# Mutating a minibinder against a single-stranded DNA-binding protein

A phenylalanine on a β-strand near the N-terminus marked the binding site on the target, the single-stranded DNA-binding protein of Asticcacaulis. All structures and binding effects described here were computed, not measured.

Target sequence: MSTASFTTLIANVGRIDPTKTFGDDRQLATFSVAVSRRFKAKGETVEETDWYTVKTNLPHLINMIENHIKKGDQIIISGAQSHKTFDRQNGEKGMAVEIFAHAIQFNISKKPDAKDGANEAGQQQTHDLDDEIPF

Starting 91-residue minibinder: QEYSEDDEELEDYLRRLQEALEIFLAEFLRYLASKGVSSGEFTHNITVDDNGNITFEFSSSLDGDTSARDAMREFRRRFRRFIREVLRENQ

Co-folded model of the target and the binder:
Amino acid sequence: MSTASFTTLIANVGRIDPTKTFGDDRQLATFSVAVSRRFKAKGETVEETDWYTVKTNLPHLINMIENHIKKGDQIIISGAQSHKTFDRQNGEKGMAVEIFAHAIQFNISKKPDAKDGANEAGQQQTHDLDDEIPF
Amino acid sequence: QEYSEDDEELEDYLRRLQEALEIFLAEFLRYLASKGVSSGEFTHNITVDDNGNITFEFSSSLDGDTSARDAMREFRRRFRRFIREVLRENQ
Repeated sequence: MSTASFTTLIANVGRIDPTKTFGDDRQLATFSVAVSRRFKAKGETVEETDWYTVKTNLPHLINMIENHIKKGDQIIISGAQSHKTFDRQNGEKGMAVEIFAHAIQFNISKKPDAKDGANEAGQQQTHDLDDEIPF
Repeated sequence: QEYSEDDEELEDYLRRLQEALEIFLAEFLRYLASKGVSSGEFTHNITVDDNGNITFEFSSSLDGDTSARDAMREFRRRFRRFIREVLRENQ
């Protein structure tokens, strides 16, 4: 019996780390993404945000991350999810959720004639997702 | 006592299944975005038993999102149809 686990995210890009190069010239790109949930509690809309760490060693994805993806972009990420657990000194477990990506796509719903791109005059707060990232 | 040929056929089948699933998800995620779903997580497990039976398990962060309720209901309907068609095609 064998099991394969896959995760797909519709998410907004947070912090993008510089690509790491190891002593044997292997590369690893890392960036964070935010997934938001909305629900109602007592008639009030509540929004919660989950953060994922995305990693990849695939050259074409590293190129995309370095040259095309920017903070705030809405993207679709597919990859293997893993949970990194560690023991704290107080006996509690810590956990980090990682996605090792094999596919990244821009969200096509961003229409070329979109009127939402006209929000230049507001100097809209650009402190959207990247300013609240705990990484 | 190596039995790599049978394992190789199963691995190739699973890879093709995963590729078909990725195409389905990409298309449907674009549909979700057109319905105002701008964020979400979808996790699925593919399990193959010793008889070659395939089981799919699925979870999503959108299950509690009231603004995505209708879109997620449609997603689950289409996902089940996709799974049936893929399994029937290979049976």

The binder's first strand paired with that target strand, its residues 40, 42, 44, 46 and 48 forming backbone hydrogen bonds with target Ile10, Thr8, Phe6, Ala4 and Ser2. Its first helix lay across target Phe6, Ile76 and His102. Each mutant was made from the running best, initially this design, and compared with it.

1. Q18D, A33D and S39L changed two first-helix residues and one in the first strand. Gln18 had rested on target Phe6, Ala33 had grazed target Asn107 and Ser109, and Ser39 had hydrogen-bonded to the backbone of target Ser36. The mutant came out far behind in the prediction. It could not be placed reliably, leaving the cause unresolved.

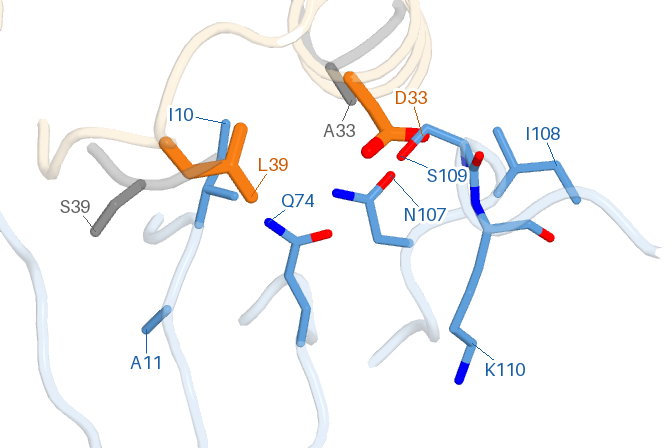
S39L and A33D are overlaid on the earlier pose near target Ile10, Asn107 and Ser109, with old side chains gray, new ones orange and target residues blue. Only one of the repeated predictions is pictured each time, with dashes for its possible hydrogen bonds; only those that persist from model to model count as bonds in the text.

2. S39H and D65Q replaced the serine bonded to target Ser36 and a loop aspartate that brushed target Arg38. The calculation strongly disfavored the pair, and no dependable pose emerged. A histidine ring may not have fitted so close to the target's backbone, although D65Q could have contributed.

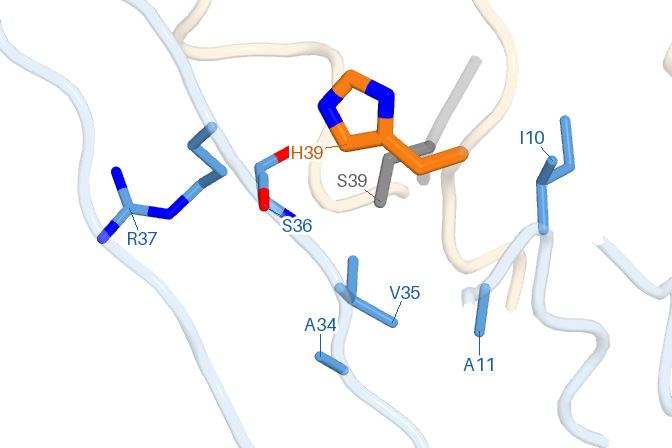
S39H is overlaid on the earlier pose beside target Val35 and Ser36.

3. L10Q in the first helix and D63V in the second strand altered residues with no lasting target contact. This mutant outperformed the start in silico and became the running best. The pose shifted, and Val63 packed against target Arg37 and Arg38, while binder Gln10 stayed unengaged. Arginine has a hydrocarbon stem beneath its charged tip, which plausibly suited valine.

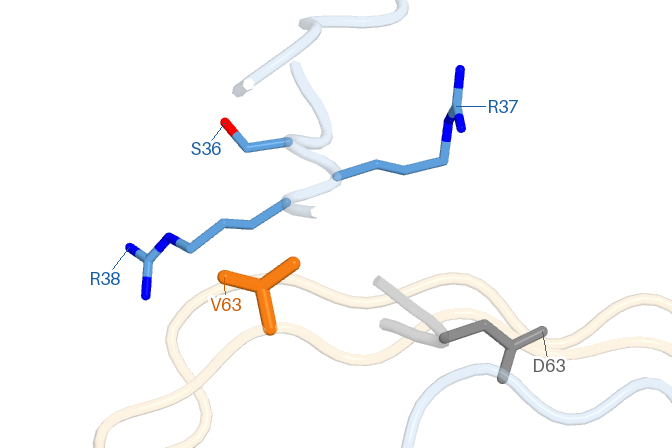
D63V appears with target Arg37 and Arg38, the old binder laid onto the new pose.

4. T47S shortened a first-strand threonine that touched target Met1 and hydrogen-bonded to target Thr3, while V63D removed the valine from the target's arginines. The result was a predicted loss. Ser47 kept the hydrogen bond but not the Met1 contact, and Asp63 found no steady partner. Lost nonpolar packing probably outweighed the contacts gained elsewhere as the binder moved.

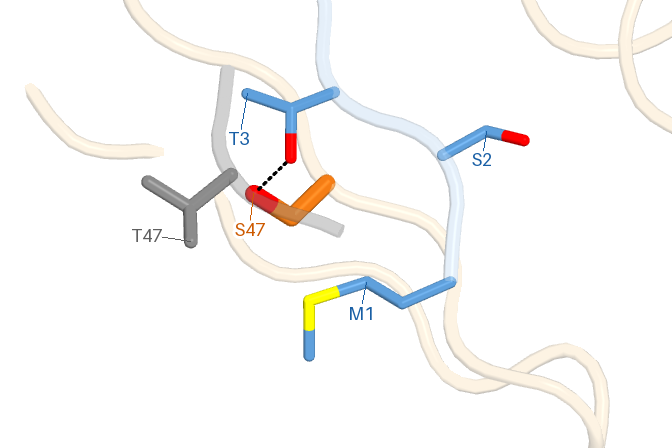
T47S is shown beside target Met1, Ser2 and Thr3.

5. G40Y, T47Y and D50M affected both ends of the paired strand. Gly40 had bonded to target Ile10 through its backbone, Thr47 had contacted target Met1 and Thr3, and the binder's loop residue Asp50 had bonded to that methionine's backbone. The mutant underperformed badly in silico, with no trustworthy pose. The added bulk may have obstructed strand pairing.

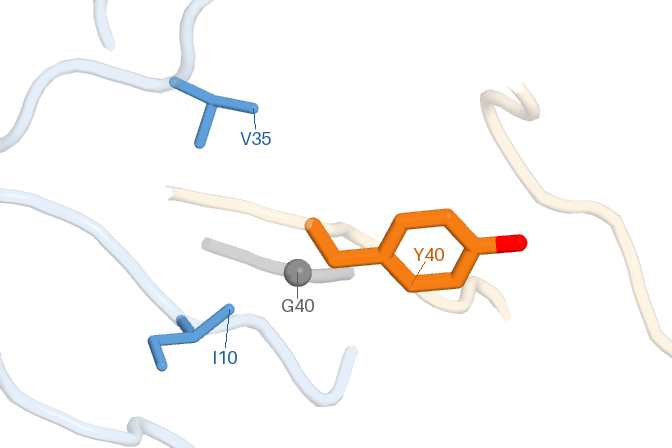
G40Y is shown with target Ile10 and Val35.

6. H44Y, N45V and S61K changed three strand residues. His44 had paired with and leaned on target Phe6, Asn45 had hydrogen-bonded to target Ser5, and Ser61 had touched target Arg37. The calculation disfavored the combination. Tyr44 preserved the histidine's contacts, but Val45 lost the hydrogen bond and Lys61 put a positive charge near target Arg37, making those two the likelier liabilities.

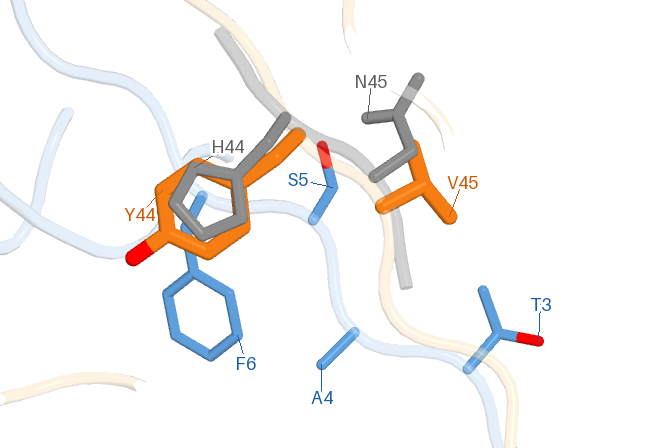
H44Y and N45V appear alongside target Ser5 and Phe6.

7. S39V, N45M and T66L came next. Ser39 had bonded to the backbones of target Ile10 and Ser36, Asn45 had bonded to target Ser5, and Thr66 in the second helix had no steady partner. A large predicted loss followed, and the binder's placement was uncertain. Replacing two hydrogen-bonding side chains with nonpolar ones may have loosened the strand's hold.

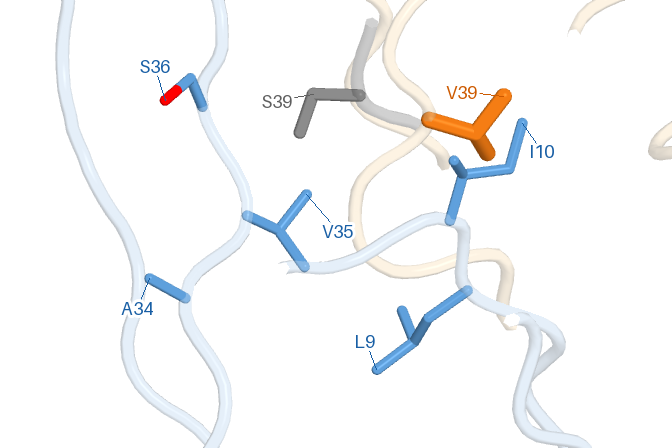
S39V is overlaid on the earlier pose near target Ile10, Val35 and Ser36.

8. R30K replaced a first-helix arginine hydrogen-bonded to target Gln105, and G36P a loop glycine with no persistent contact. The mutant came out behind in the prediction. Lys30 only skimmed target Gln105, as Pro36 did target Ser109, and the shifted binder lost hydrogen bonds to target His102 and Thr7. Lysine's shorter reach or proline's rigidity could have been responsible.

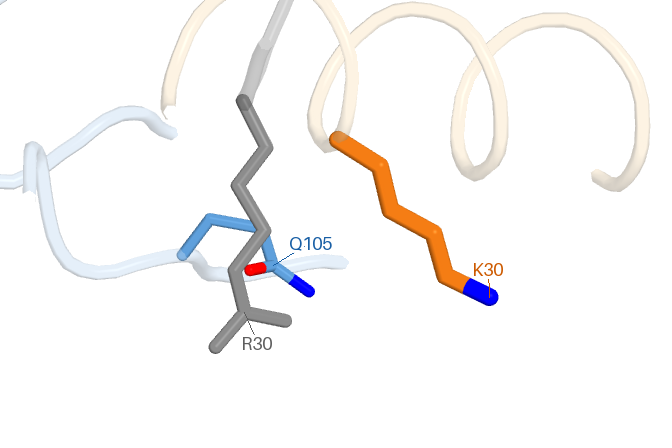
R30K appears with target Gln105, the old binder laid onto the new pose.

9. E22T changed a first-helix glutamate that lay against and hydrogen-bonded to target His102, and F58I a second-strand ring resting on target Phe135. Together they underperformed in silico. Thr22 still touched the histidine but made no hydrogen bond, probably being too short, and Ile58 lost its contact. New packing by binder Leu14 in the altered pose apparently did not compensate.

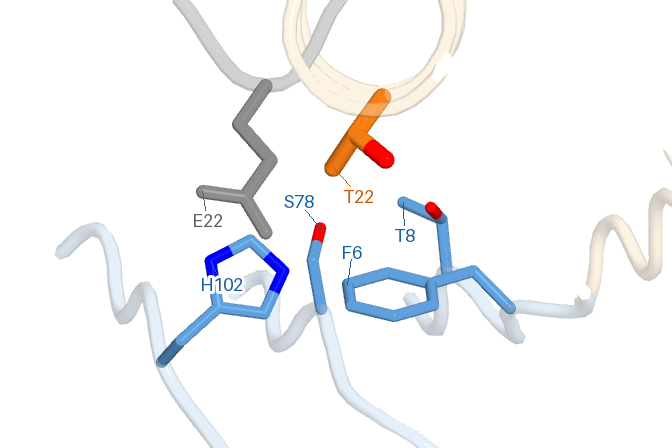
E22T is shown among target Phe6, Ser78 and His102.

10. L29I reshaped a first-helix leucine lying on target Thr8 and Ile10, and L87A trimmed a second-helix leucine without steady target contact. The outcome was a predicted loss. The pose moved, Ile29 kept both contacts and added target Ile76, and Ala87 grazed target Phe135. These contacts did not explain the result.

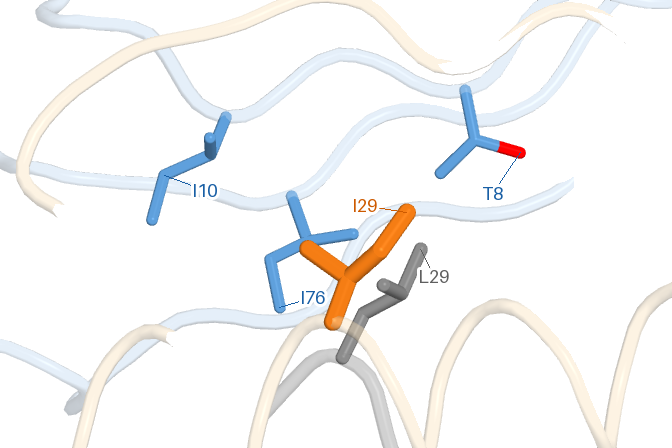
L29I is shown with target Thr8, Ile10 and Ile76.

11. Q18R and L29A replaced the helix glutamine on target Phe6 and the leucine on target Thr8 and Ile10. Favored by the calculation, this mutant became the running best. Arg18 made no lasting contact and Ala29 sat against target Ile10 and Ile76, while binder Ser39 and Phe42 gained packing on target Val35 and Thr8, respectively. A smaller residue at 29 may have let the binder settle closer, though neither mutation was tested alone.

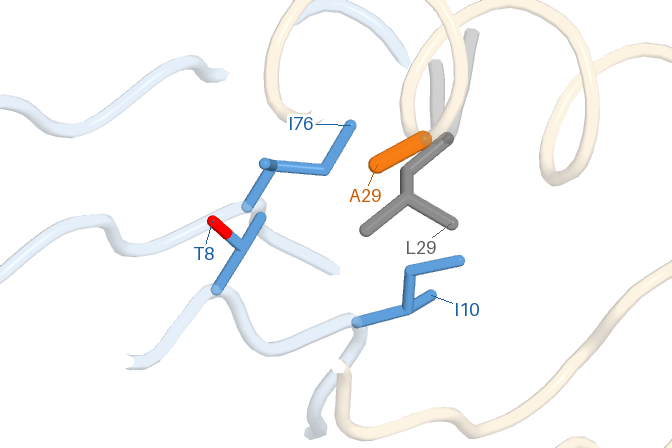
L29A is shown with target Thr8, Ile10 and Ile76.

12. S34R changed a first-helix serine that brushed target Ile108, and S39G removed the side chain nestled against target Val35 and Ser36 and bonded to the latter's backbone. The mutant fell far behind in the prediction. In a shifted pose, Arg34 had no steady partner and Gly39 scarcely reached the target. Glycine's missing hydroxyl and greater flexibility offered a likely explanation.

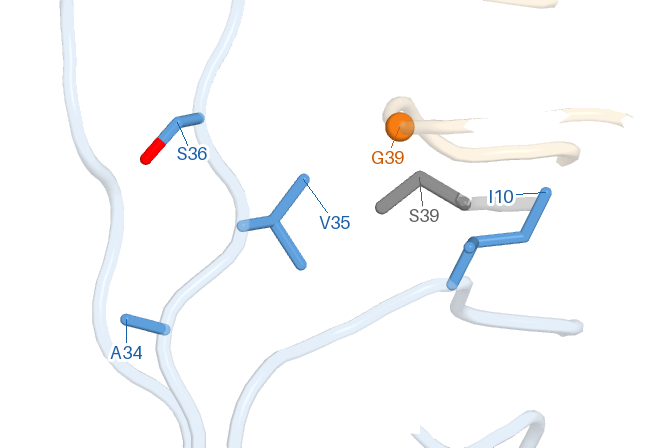
S39G appears beside target Ile10, Val35 and Ser36.

13. E22V, F42Q and T43I switched the polarity of three side chains. Glu22 had contacted target Phe6 and bonded to target His102, Phe42 had paired with and rested on target Thr8, and Thr43 had hydrogen-bonded to target Thr7. The predicted loss was large, and no reliable pose was found. Giving up two side-chain hydrogen bonds and an aromatic ring was probably too disruptive.

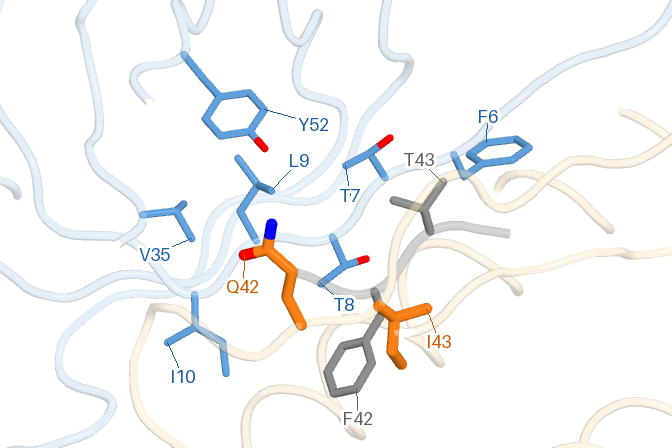
F42Q and T43I are shown near target Thr7, Thr8 and Ile10.

14. S39G was paired with N45V. Ser39 had engaged target Val35 and Ser36, whereas Asn45 by then only grazed target Thr3 and Ala4. The calculation heavily disfavored this mutant. Both new residues made only glancing contacts, and binder Val63 left target Arg37 as the pose moved. Two large losses sharing S39G pointed toward the serine's importance without isolating it.

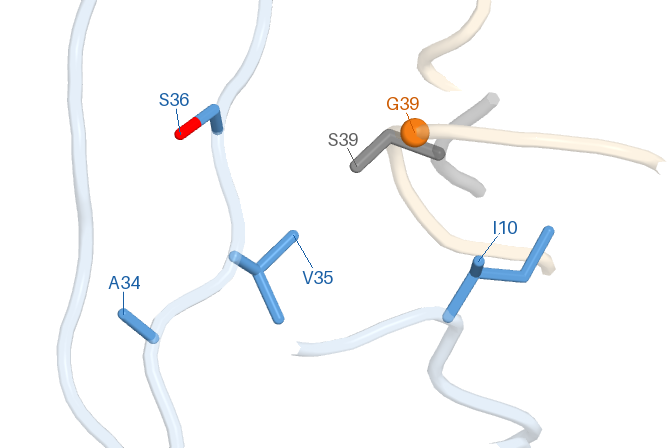
S39G is shown with target Ile10, Ala34, Val35 and Ser36.

15. L14I, S34R and H44Y altered a first-helix leucine with no steady contact, the serine brushing target Ile108, and the histidine on target Phe6. The mutant came out ahead in the prediction and became the running best. Each new residue kept its predecessor's contact pattern, but the pose shifted: binder Arg18 reached target Phe6 and binder Phe42 reached target Ile10, while binder Arg30 and Phe58 lost contacts. Tyrosine's larger ring may have suited target Phe6, though the credit could not be divided. Both H44Y and S34R had appeared in losing mutants, a reminder that a combination's fate need not reflect every member.

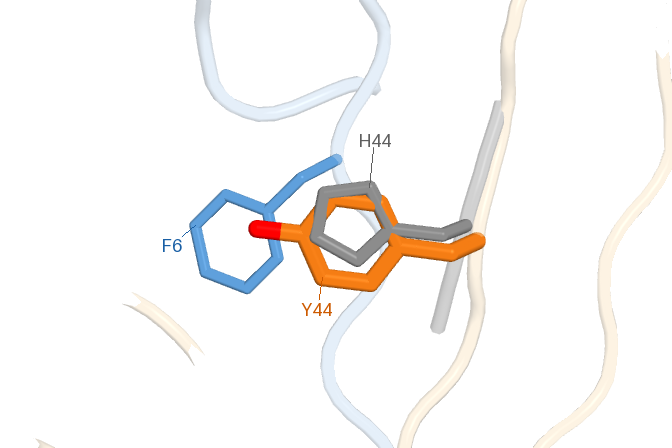
H44Y appears with target Phe6, the old binder laid onto the new pose.

16. E22N, S39A and R78F replaced the glutamate bonded to target His102, the serine bonded to target Ser36, and a second-helix arginine lying on target Ile133. This mutant underperformed in silico. In the shifted pose, Asn22 still touched target His102 and Ala39 target Val35, but both hydrogen bonds were gone, and Phe78 had no steady contact. Packing alone seemingly could not substitute for those polar interactions.

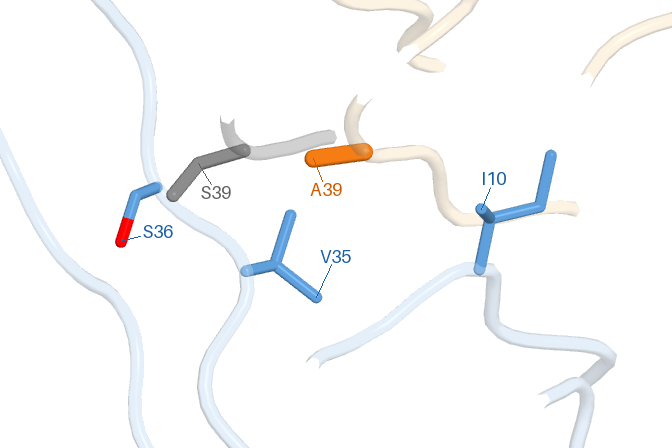
S39A is shown near target Ile10, Val35 and Ser36.

The best design overall was mutant 15, which carried L10Q, L14I, Q18R, L29A, S34R, H44Y and D63V. It came out far ahead of the start in the prediction, with a confidently modelled interface.

Final sequence: QEYSEDDEEQEDYIRRLREALEIFLAEFARYLARKGVSSGEFTYNITVDDNGNITFEFSSSLVGDTSARDAMREFRRRFRRFIREVLRENQ

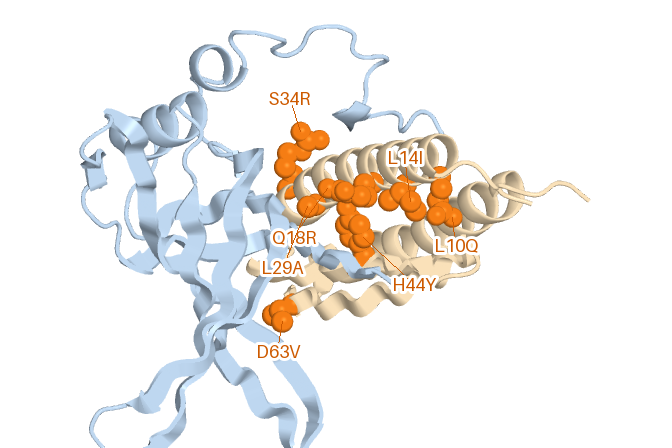
The final complex is shown with the target pale blue, the binder pale orange and side chains that differ from the start as orange spheres.

Against this target, the predictions favored a binder strand whose even positions from 40 to 48 paired with the target's backbone from Ile10 to Ser2. They favored serine at binder position 39, small yet able to bond to the backbone of target Ser36. Every mutant replacing it lost ground, although each carried other mutations too. The favored strand also had glycine at 40, aromatic rings at 42 and 44 over target Ile10 and Phe6, and hydrogen-bonding Thr43, Asn45 and Thr47 facing target Thr7, Ser5 and Thr3.

Around that strand, the calculation favored designs with glutamate at 22 reaching target His102, alanine at 29 against target Ile10 and Ile76, and valine at 63 on target Arg37 and Arg38. Judging from combined mutations, it argued against bulk at 39 or 40, nonpolar replacements for the strand's hydrogen-bonding side chains, shorter residues at 22, and a positive charge at 61 beside target Arg37.